Q: The target is a DUF4426 domain-containing protein: MINLKKIILFYFLAFFSLPSLAEKKPYIDFGEYRVFFSAFNSSFILPKIAGIYGIARGKDKGLVTVGVTLNGKIGGEEVDINGNISNMLAQKQKLNFVEIKDQDAIYYIAPFEYYNEDILKFTINVKPNKGGENFPISFQKKFYYEK

The starting nanobody, numbered sequentially, is: QVQLVESGGGLVQAGDSLRLSCAASGRTLSKYLFAWFRQAPGKEREFVAAIMWSYGMIYYADSVRGRFTISKDNAKNTVNLRMNSLKSEDTAIYYCAALELPKKIDLRDLSQYSYWGQGTQVTVSS

Here is the predicted structure of the unmutated complex.
Amino acid sequence: MINLKKIILFYFLAFFSLPSLAEKKPYIDFGEYRVFFSAFNSSFILPKIAGIYGIARGKDKGLVTVGVTLNGKIGGEEVDINGNISNMLAQKQKLNFVEIKDQDAIYYIAPFEYYNEDILKFTINVKPNKGGENFPISFQKKFYYEK
Amino acid sequence: QVQLVESGGGLVQAGDSLRLSCAASGRTLSKYLFAWFRQAPGKEREFVAAIMWSYGMIYYADSVRGRFTISKDNAKNTVNLRMNSLKSEDTAIYYCAALELPKKIDLRDLSQYSYWGQGTQVTVSS
Repeated sequence: MINLKKIILFYFLAFFSLPSLAEKKPYIDFGEYRVFFSAFNSSFILPKIAGIYGIARGKDKGLVTVGVTLNGKIGGEEVDINGNISNMLAQKQKLNFVEIKDQDAIYYIAPFEYYNEDILKFTINVKPNKGGENFPISFQKKFYYEK
Repeated sequence: QVQLVESGGGLVQAGDSLRLSCAASGRTLSKYLFAWFRQAPGKEREFVAAIMWSYGMIYYADSVRGRFTISKDNAKNTVNLRMNSLKSEDTAIYYCAALELPKKIDLRDLSQYSYWGQGTQVTVSS
């Protein structure tokens, strides 16, 4: 019979002995540019969304963030950005991005709404202000209501 | 349309903690970003921390990251700044400010903040 304490200790040590992978935001490189993106639940009710629908609370809120860096340059890049999300029923929401600048850091945030267990496909287009090609970003994520 | 009143300043020793509070009054706080700035004698007013009321996004200046914590209290309509491990360099007048969320925000651009409190003095002695 395998010693259960040794098995548990092995898994416990293996867990702590795993290199602590720095949890990095997903990114995609486009030549010298790197586009970071993340989407997550926001526990706050957005006034604009509440006002549009005239409802107390029927959906949870999320935020998507996008940042662009240029290799060899400190800080973020200013871009033109647009996008939408779609659920598995092909219903779409436009992403209305706000640019946030903090010294050299630049990033873009957009709110969205979702129902519990929605699987959302994000389709985002990023174009550096200095010109050049459009950088298409696509990813999918499942969201749950926060209690 | 938003009024801001700071409180909680005072004289403390290096290494101490202090909690500043910004009481916000007005309609629809949820459409604002709130920030703390500070101004030491002879220096320009500088960004310390910010919080988006609705989104809960939080921002810190590098000089205070890990020592200061910004938070909000929905029940009291306050924006709070907990300052730990205070240094003499933290001596300043601390100002609460608010901006209505536009399409582009520069967190450190003082001209974007439409509402300001009167300030509260924080003095850190050795």

A: All structures and changes in binding here are predictions, not measurements.

Q: Binder Y55 rests on target L63 and P111, Y59 on target I100 and Y107, and D106 on target K101. Is Y55→W/Y59→H/D106→N better, worse or a tie?

A: Better, by prediction, and it becomes the running best. W55 adds target V98 and I109, plus a backbone hydrogen bond to S42. H59 and N106 keep the old contacts, including a hydrogen bond to target Y107. The larger ring may cover more hydrophobic surface, though its contribution isn't isolated.

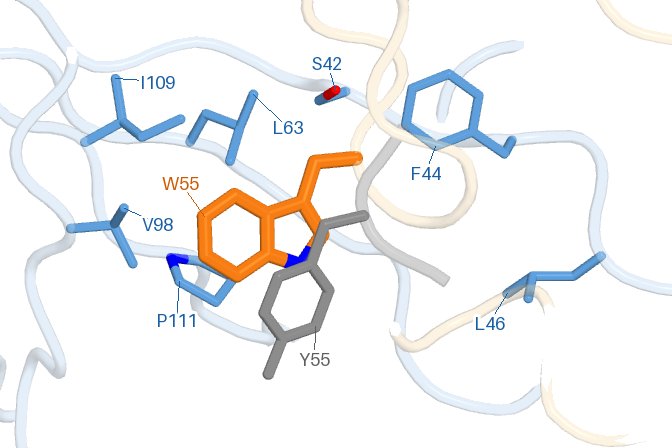
Y55→W near target L63, V98, I109 and P111, with the old side chain gray, the new orange and the target blue. The close-ups each come from a single predicted structure, whose polar contacts are dashed; the description keeps to bonds found in a majority of the models.

Q: Binder K103 and L107 pair with the target backbone at E99 and K101, and R108 forms a salt bridge with target D102. Is binding lower or higher after K103→T/L107→I/R108→K?

A: Predicted binding is far lower, with no reliable pose. Lysine keeps the charge but may not reproduce arginine's hydrogen-bonding geometry; either other mutation could also be responsible.

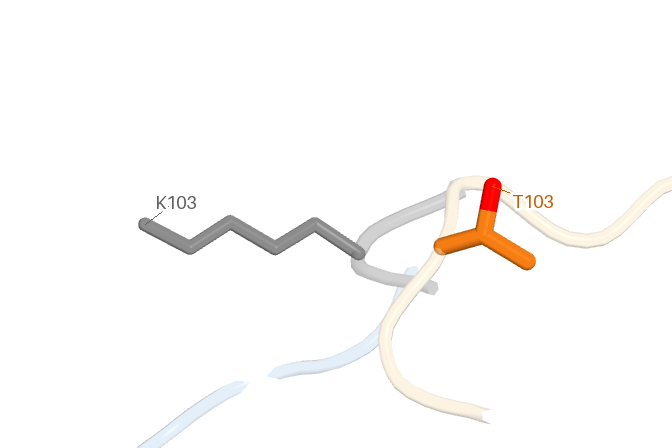
K103→T, overlaid on the earlier pose.

Q: Binder W55 covers target L63, V98, I109 and P111, H59 hydrogen-bonds to target Y107, and K104 touches target E99. Would W55→L/H59→Y/K104→R make the binder better?

A: Probably not; it looks worse. L55 loses target V98 and I109, and Y59 loses target Y107. R104 gains a salt bridge to target E78, which apparently doesn't compensate.

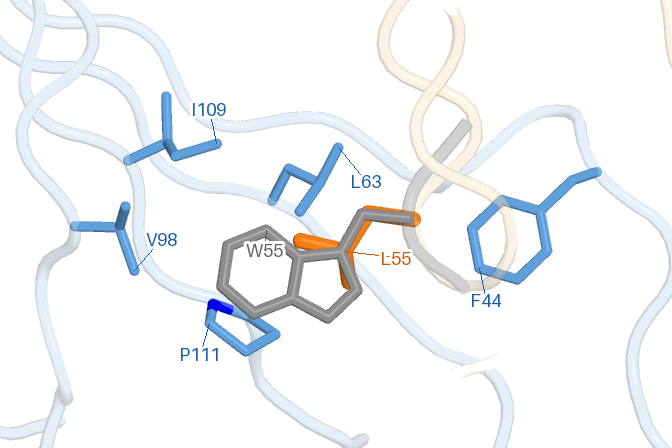
W55→L beside target L63, V98, I109 and P111.

Q: Binder S54 grazes target F44, I105 lies against target V98 and I100, and R108 pairs with target D102. How would you tag S54→G/I105→V/R108→K: better, worse or tie?

A: Worse, by a large predicted margin, with no trustworthy pose. R108→K recurs, which casts suspicion on it without proving anything.

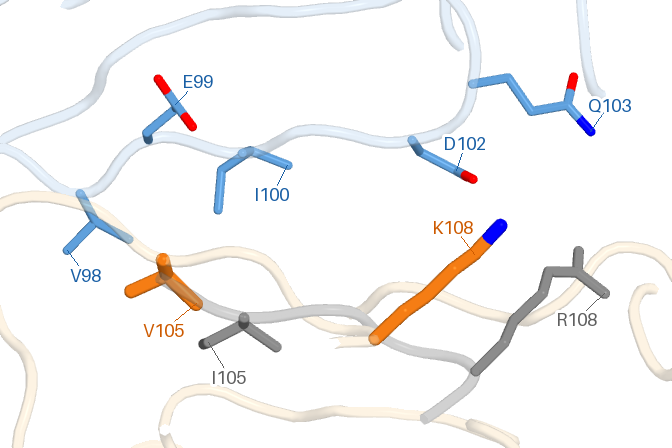
I105→V/R108→K near target V98, I100 and D102.

Q: Binder W55 covers the target's hydrophobic patch, I58 has no steady contact, and N106 meets target K101. Is binding lower or higher after W55→F/I58→R/N106→T?

A: Much lower, as modelled. F55 retains only target L63 and P111, T106 scarcely reaches target K101, and binder M52 loses target I100. Like leucine, phenylalanine may be too small for this patch. R58 makes no lasting contact.

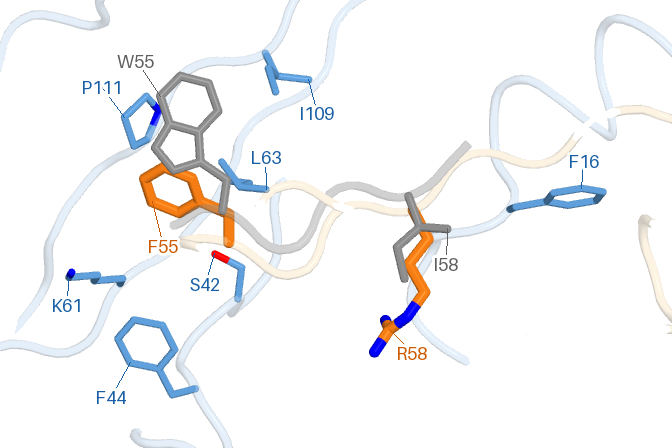
W55→F/I58→R with target S42, L63, I109 and P111.

Q: Binder S54 skims target F44, H59 bonds to target Y107, I105 sits on target V98 and I100, and R108 pairs with target D102. Would S54→G/H59→K/I105→D/R108→T help?

A: Probably not; it looks far worse, and no dependable pose emerges. Placing a charge against hydrophobic residues and removing a salt bridge are both plausible costs.

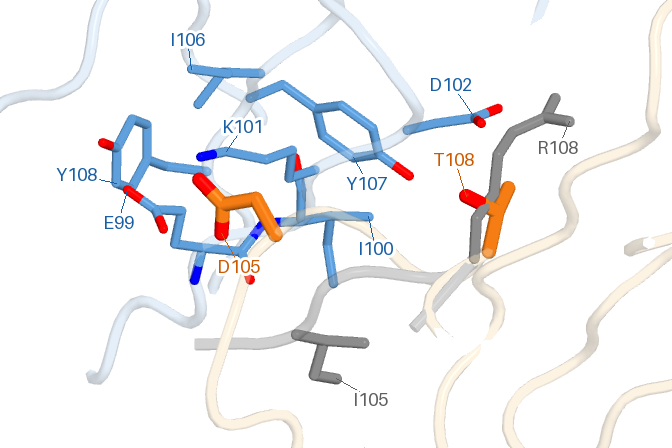
I105→D/R108→T on the earlier pose, near target I100, K101 and D102.

Q: Binder H59 contacts target I100 and Y107, P102 brushes target V98, and K104 leans on target E99. Is H59→Y/P102→Y/K104→N better, worse or a tie?

A: Far worse in the prediction. The binder's placement is uncertain, so contacts can't explain the drop.

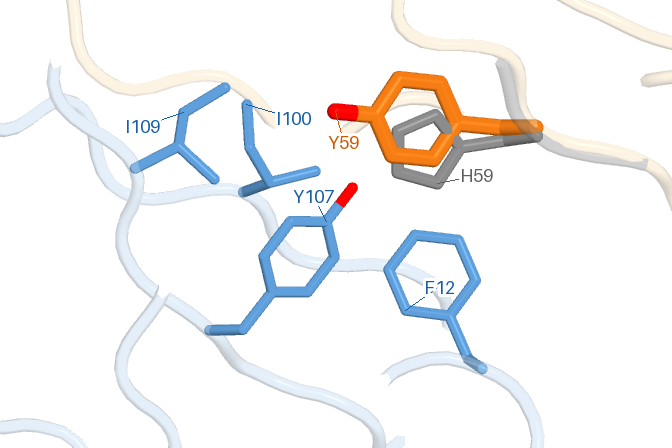
H59→Y on the earlier pose, near target I100, Y107 and I109.

Q: Binder W55 lies over target L63 and its neighbors, G56 grazes target F44, and R108 engages target D102. Is binding lower or higher after W55→K/G56→I/R108→N?

A: It is expected to be far lower, with no settled pose. Lysine probably suits the hydrophobic patch poorly, and neutral asparagine cannot form a salt bridge.

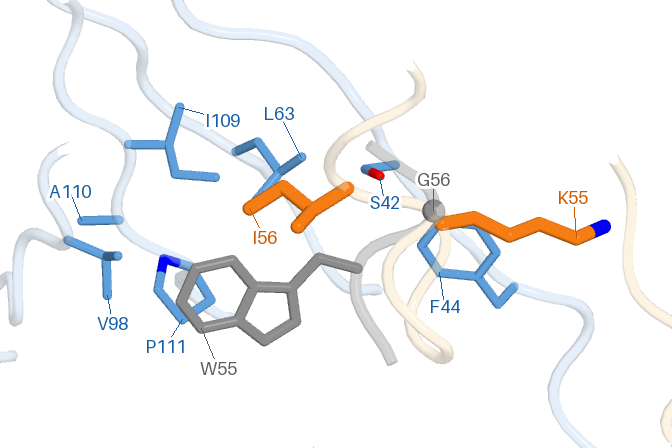
W55→K/G56→I on the earlier pose, near target F44, L63 and P111.

Q: Binder I58 lacks a steady partner and P102 just reaches target V98, while L107 and R108 hold the target's I100 to Q103 stretch. Would I58→V/P102→H/L107→F/R108→Q improve things?

A: Probably not; it looks much worse and has no convincing pose. Glutamine removes the charge facing target D102, and phenylalanine might crowd the backbone pairing.

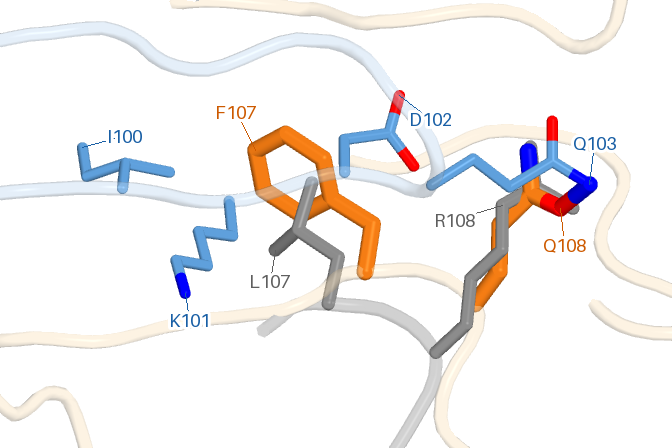
L107→F/R108→Q beside target I100, K101, D102 and Q103.

Q: Binder G56 and P102 lightly touch target F44 and V98 respectively, I58 has no stable contact, and H59 bonds to target Y107. Which tag fits G56→V/I58→V/H59→W/P102→Y: better, worse or tie?

A: Better, as computed, making it the running best. V56 pairs backbones with target S42 and nestles against S42, S43 and F44. W59 keeps only target I100, while V58 and Y102 add no contacts. Binder M52 trades target I100 for L63, and W55 trades target V98 and I109 for G62. The new loop contact may outweigh the losses.

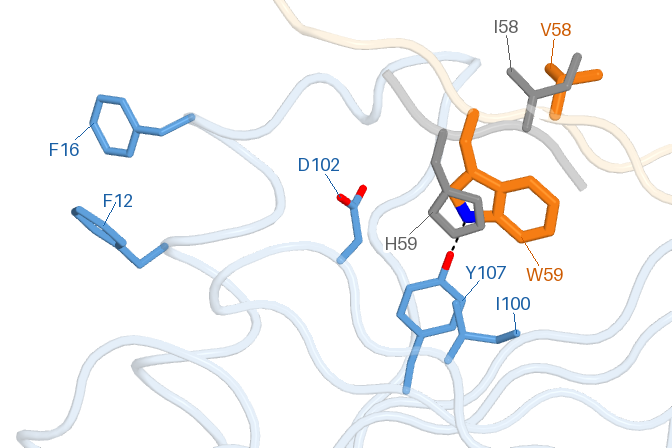
H59→W/I58→V with target I100, D102 and Y107.

Q: Binder Y102 skims target V98, L107 rests on target I100 and D102, and R108 bonds to target D102 and Q103. Is binding lower or higher after Y102→R/L107→M/R108→I?

A: Far lower, by prediction, without a reliable pose. Isoleucine cannot supply arginine's polar bonds, a likely cost, though the other mutations may contribute.

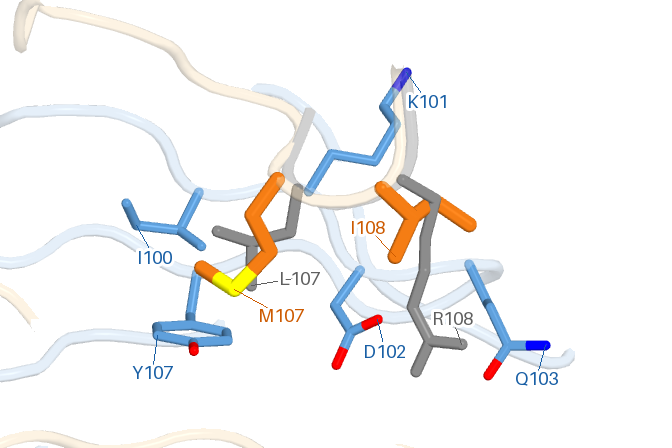
L107→M/R108→I on the earlier pose, near target I100, D102 and Q103.

Q: Binder V56 holds target S42 to F44, and both W59 and I105 touch target I100. Would V56→G/W59→H/I105→V make the binder better?

A: Probably, yes, and it becomes the running best. G56 releases the target loop, but H59 hydrogen-bonds to target D102 and Y107. V105 loses target I100 while keeping its backbone bonds to E99 and K101. Binder M52 and M57 leave target L63, and M52 picks up I100 and Y107. Compact histidine may fit this polar spot better, but no mutation earns sole credit.

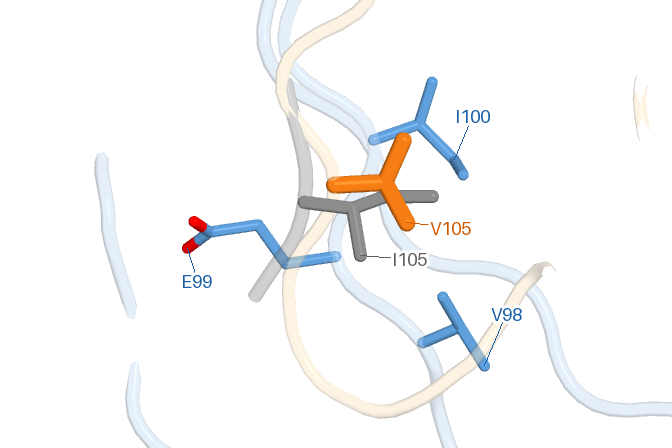
I105→V beside target V98, E99 and I100.

Q: Binder W55 now touches target S42, K61, G62, L63 and P111, while H59 and R108 both bond to target D102. Is W55→L/H59→Y/R108→D better, worse or a tie?

A: Predicted to be far worse, with no credible pose. Aspartate probably repels target D102, and leucine offers less surface than tryptophan.

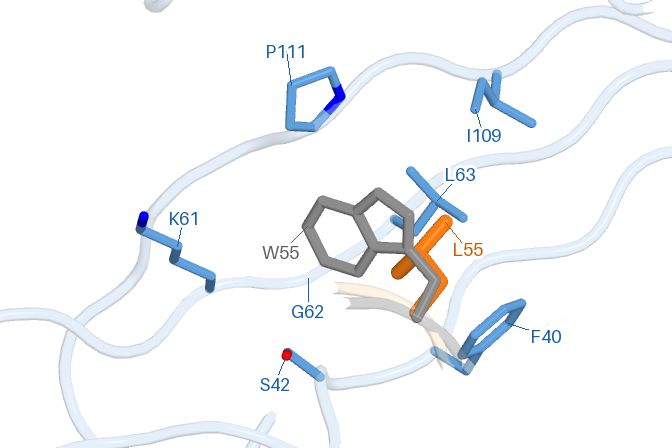
W55→L on the earlier pose, near target K61, G62, L63 and P111.

Q: Binder L101 grazes target V98 and I100, V105 pairs with the target backbone, and L107 contacts target I100 and D102. Is binding lower or higher after L101→Y/V105→I/L107→I?

A: Lower, as modelled. I105 regains target I100 and binder M57 regains target L63, but Y101 has no steady contact and I107 loses target D102. Isoleucine branches nearer the backbone and may fit position 107 less well.

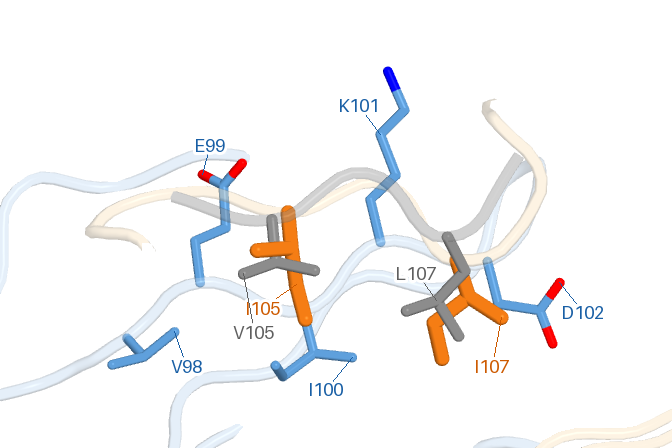
V105→I/L107→I along target V98 to D102.

Q: Binder S54, K103 and V105 make backbone hydrogen bonds involving target S42, E99 and K101. Would S54→D/K103→L/V105→S be an improvement?

A: Probably not; it looks far worse. The pose shifts: L103 meets target I49, Y53 and I100, D54 and S105 make only glancing contacts, and W55 loses target S42, G62 and P111. Serine favors strands less than valine does, which may help explain the lost backbone pairing.

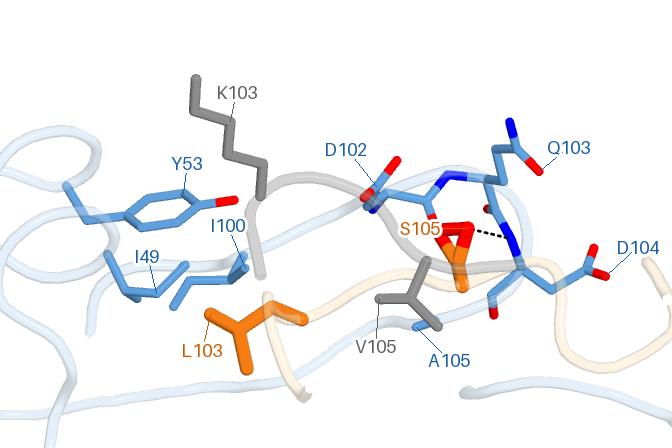
V105→S/K103→L near target I49, Y53, I100 and D102, with the old binder laid onto the new pose.

Q: Binder S54 bonds to target S42, H59 to target D102 and Y107, and K103 to target E99. How would you tag S54→Y/H59→W/K103→N: better, worse or tie?

A: Worse, in the prediction, and the binder moves. Y54 bonds to target K61 instead, N103 keeps its backbone bond, and W59 holds target I100 and Y107 but loses D102. Binder M52 loses target Y107, and W55 loses target S42 and G62. The bulkier rings may displace CDR2.

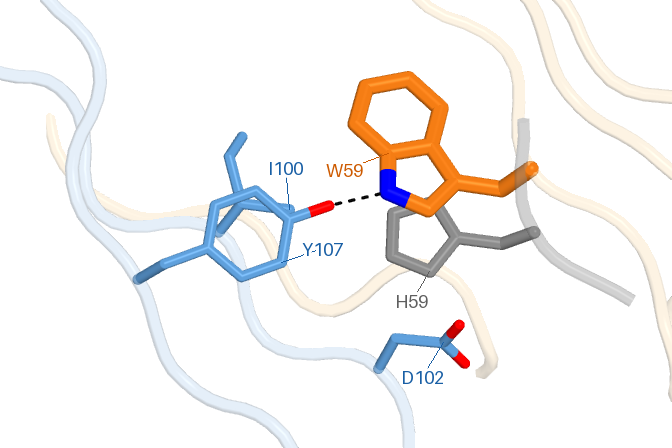
H59→W beside target I100, D102 and Y107.

Q: Which design is best overall?

A: The one carrying Y55→W/I58→V/Y59→H/P102→Y/I105→V/D106→N. It is predicted to bind far better than the start, with a confidently modelled interface.

Its sequence is: QVQLVESGGGLVQAGDSLRLSCAASGRTLSKYLFAWFRQAPGKEREFVAAIMWSWGMVHYADSVRGRFTISKDNAKNTVNLRMNSLKSEDTAIYYCAALELYKKVNLRDLSQYSYWGQGTQVTVSS

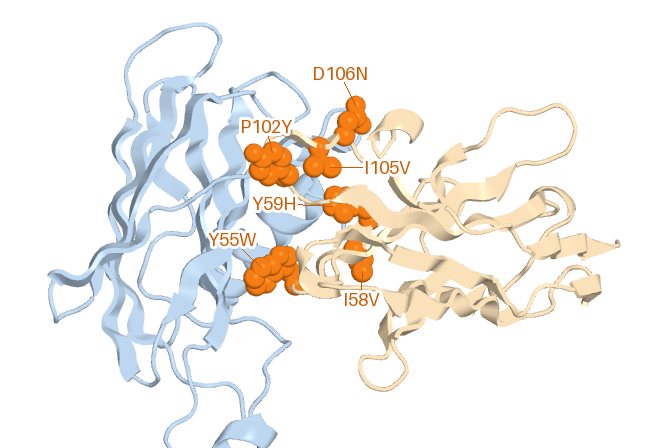
The final complex, with the target pale blue, the binder pale orange and side chains that differ from the start as orange spheres.

Q: What does this target want from a binder?

A: The predictions favor a CDR3 whose positions 103, 105 and 107 pair with the target backbone at E99 and K101. They favor valine or isoleucine at 105, leucine at 107 against target I100, and arginine at 108 for target D102 and Q103. In CDR2, they favor tryptophan at 55 over target L63 and P111, and histidine at 59 for target D102 and Y107. Binder M52, never varied, adds packing against target I100, Y107 and I109.

They disfavor smaller or charged residues at 55, polar ones at 105 and, above all, replacing R108, since every design lacking it loses a reliable pose. Because the mutations always come in groups, each preference remains an inference.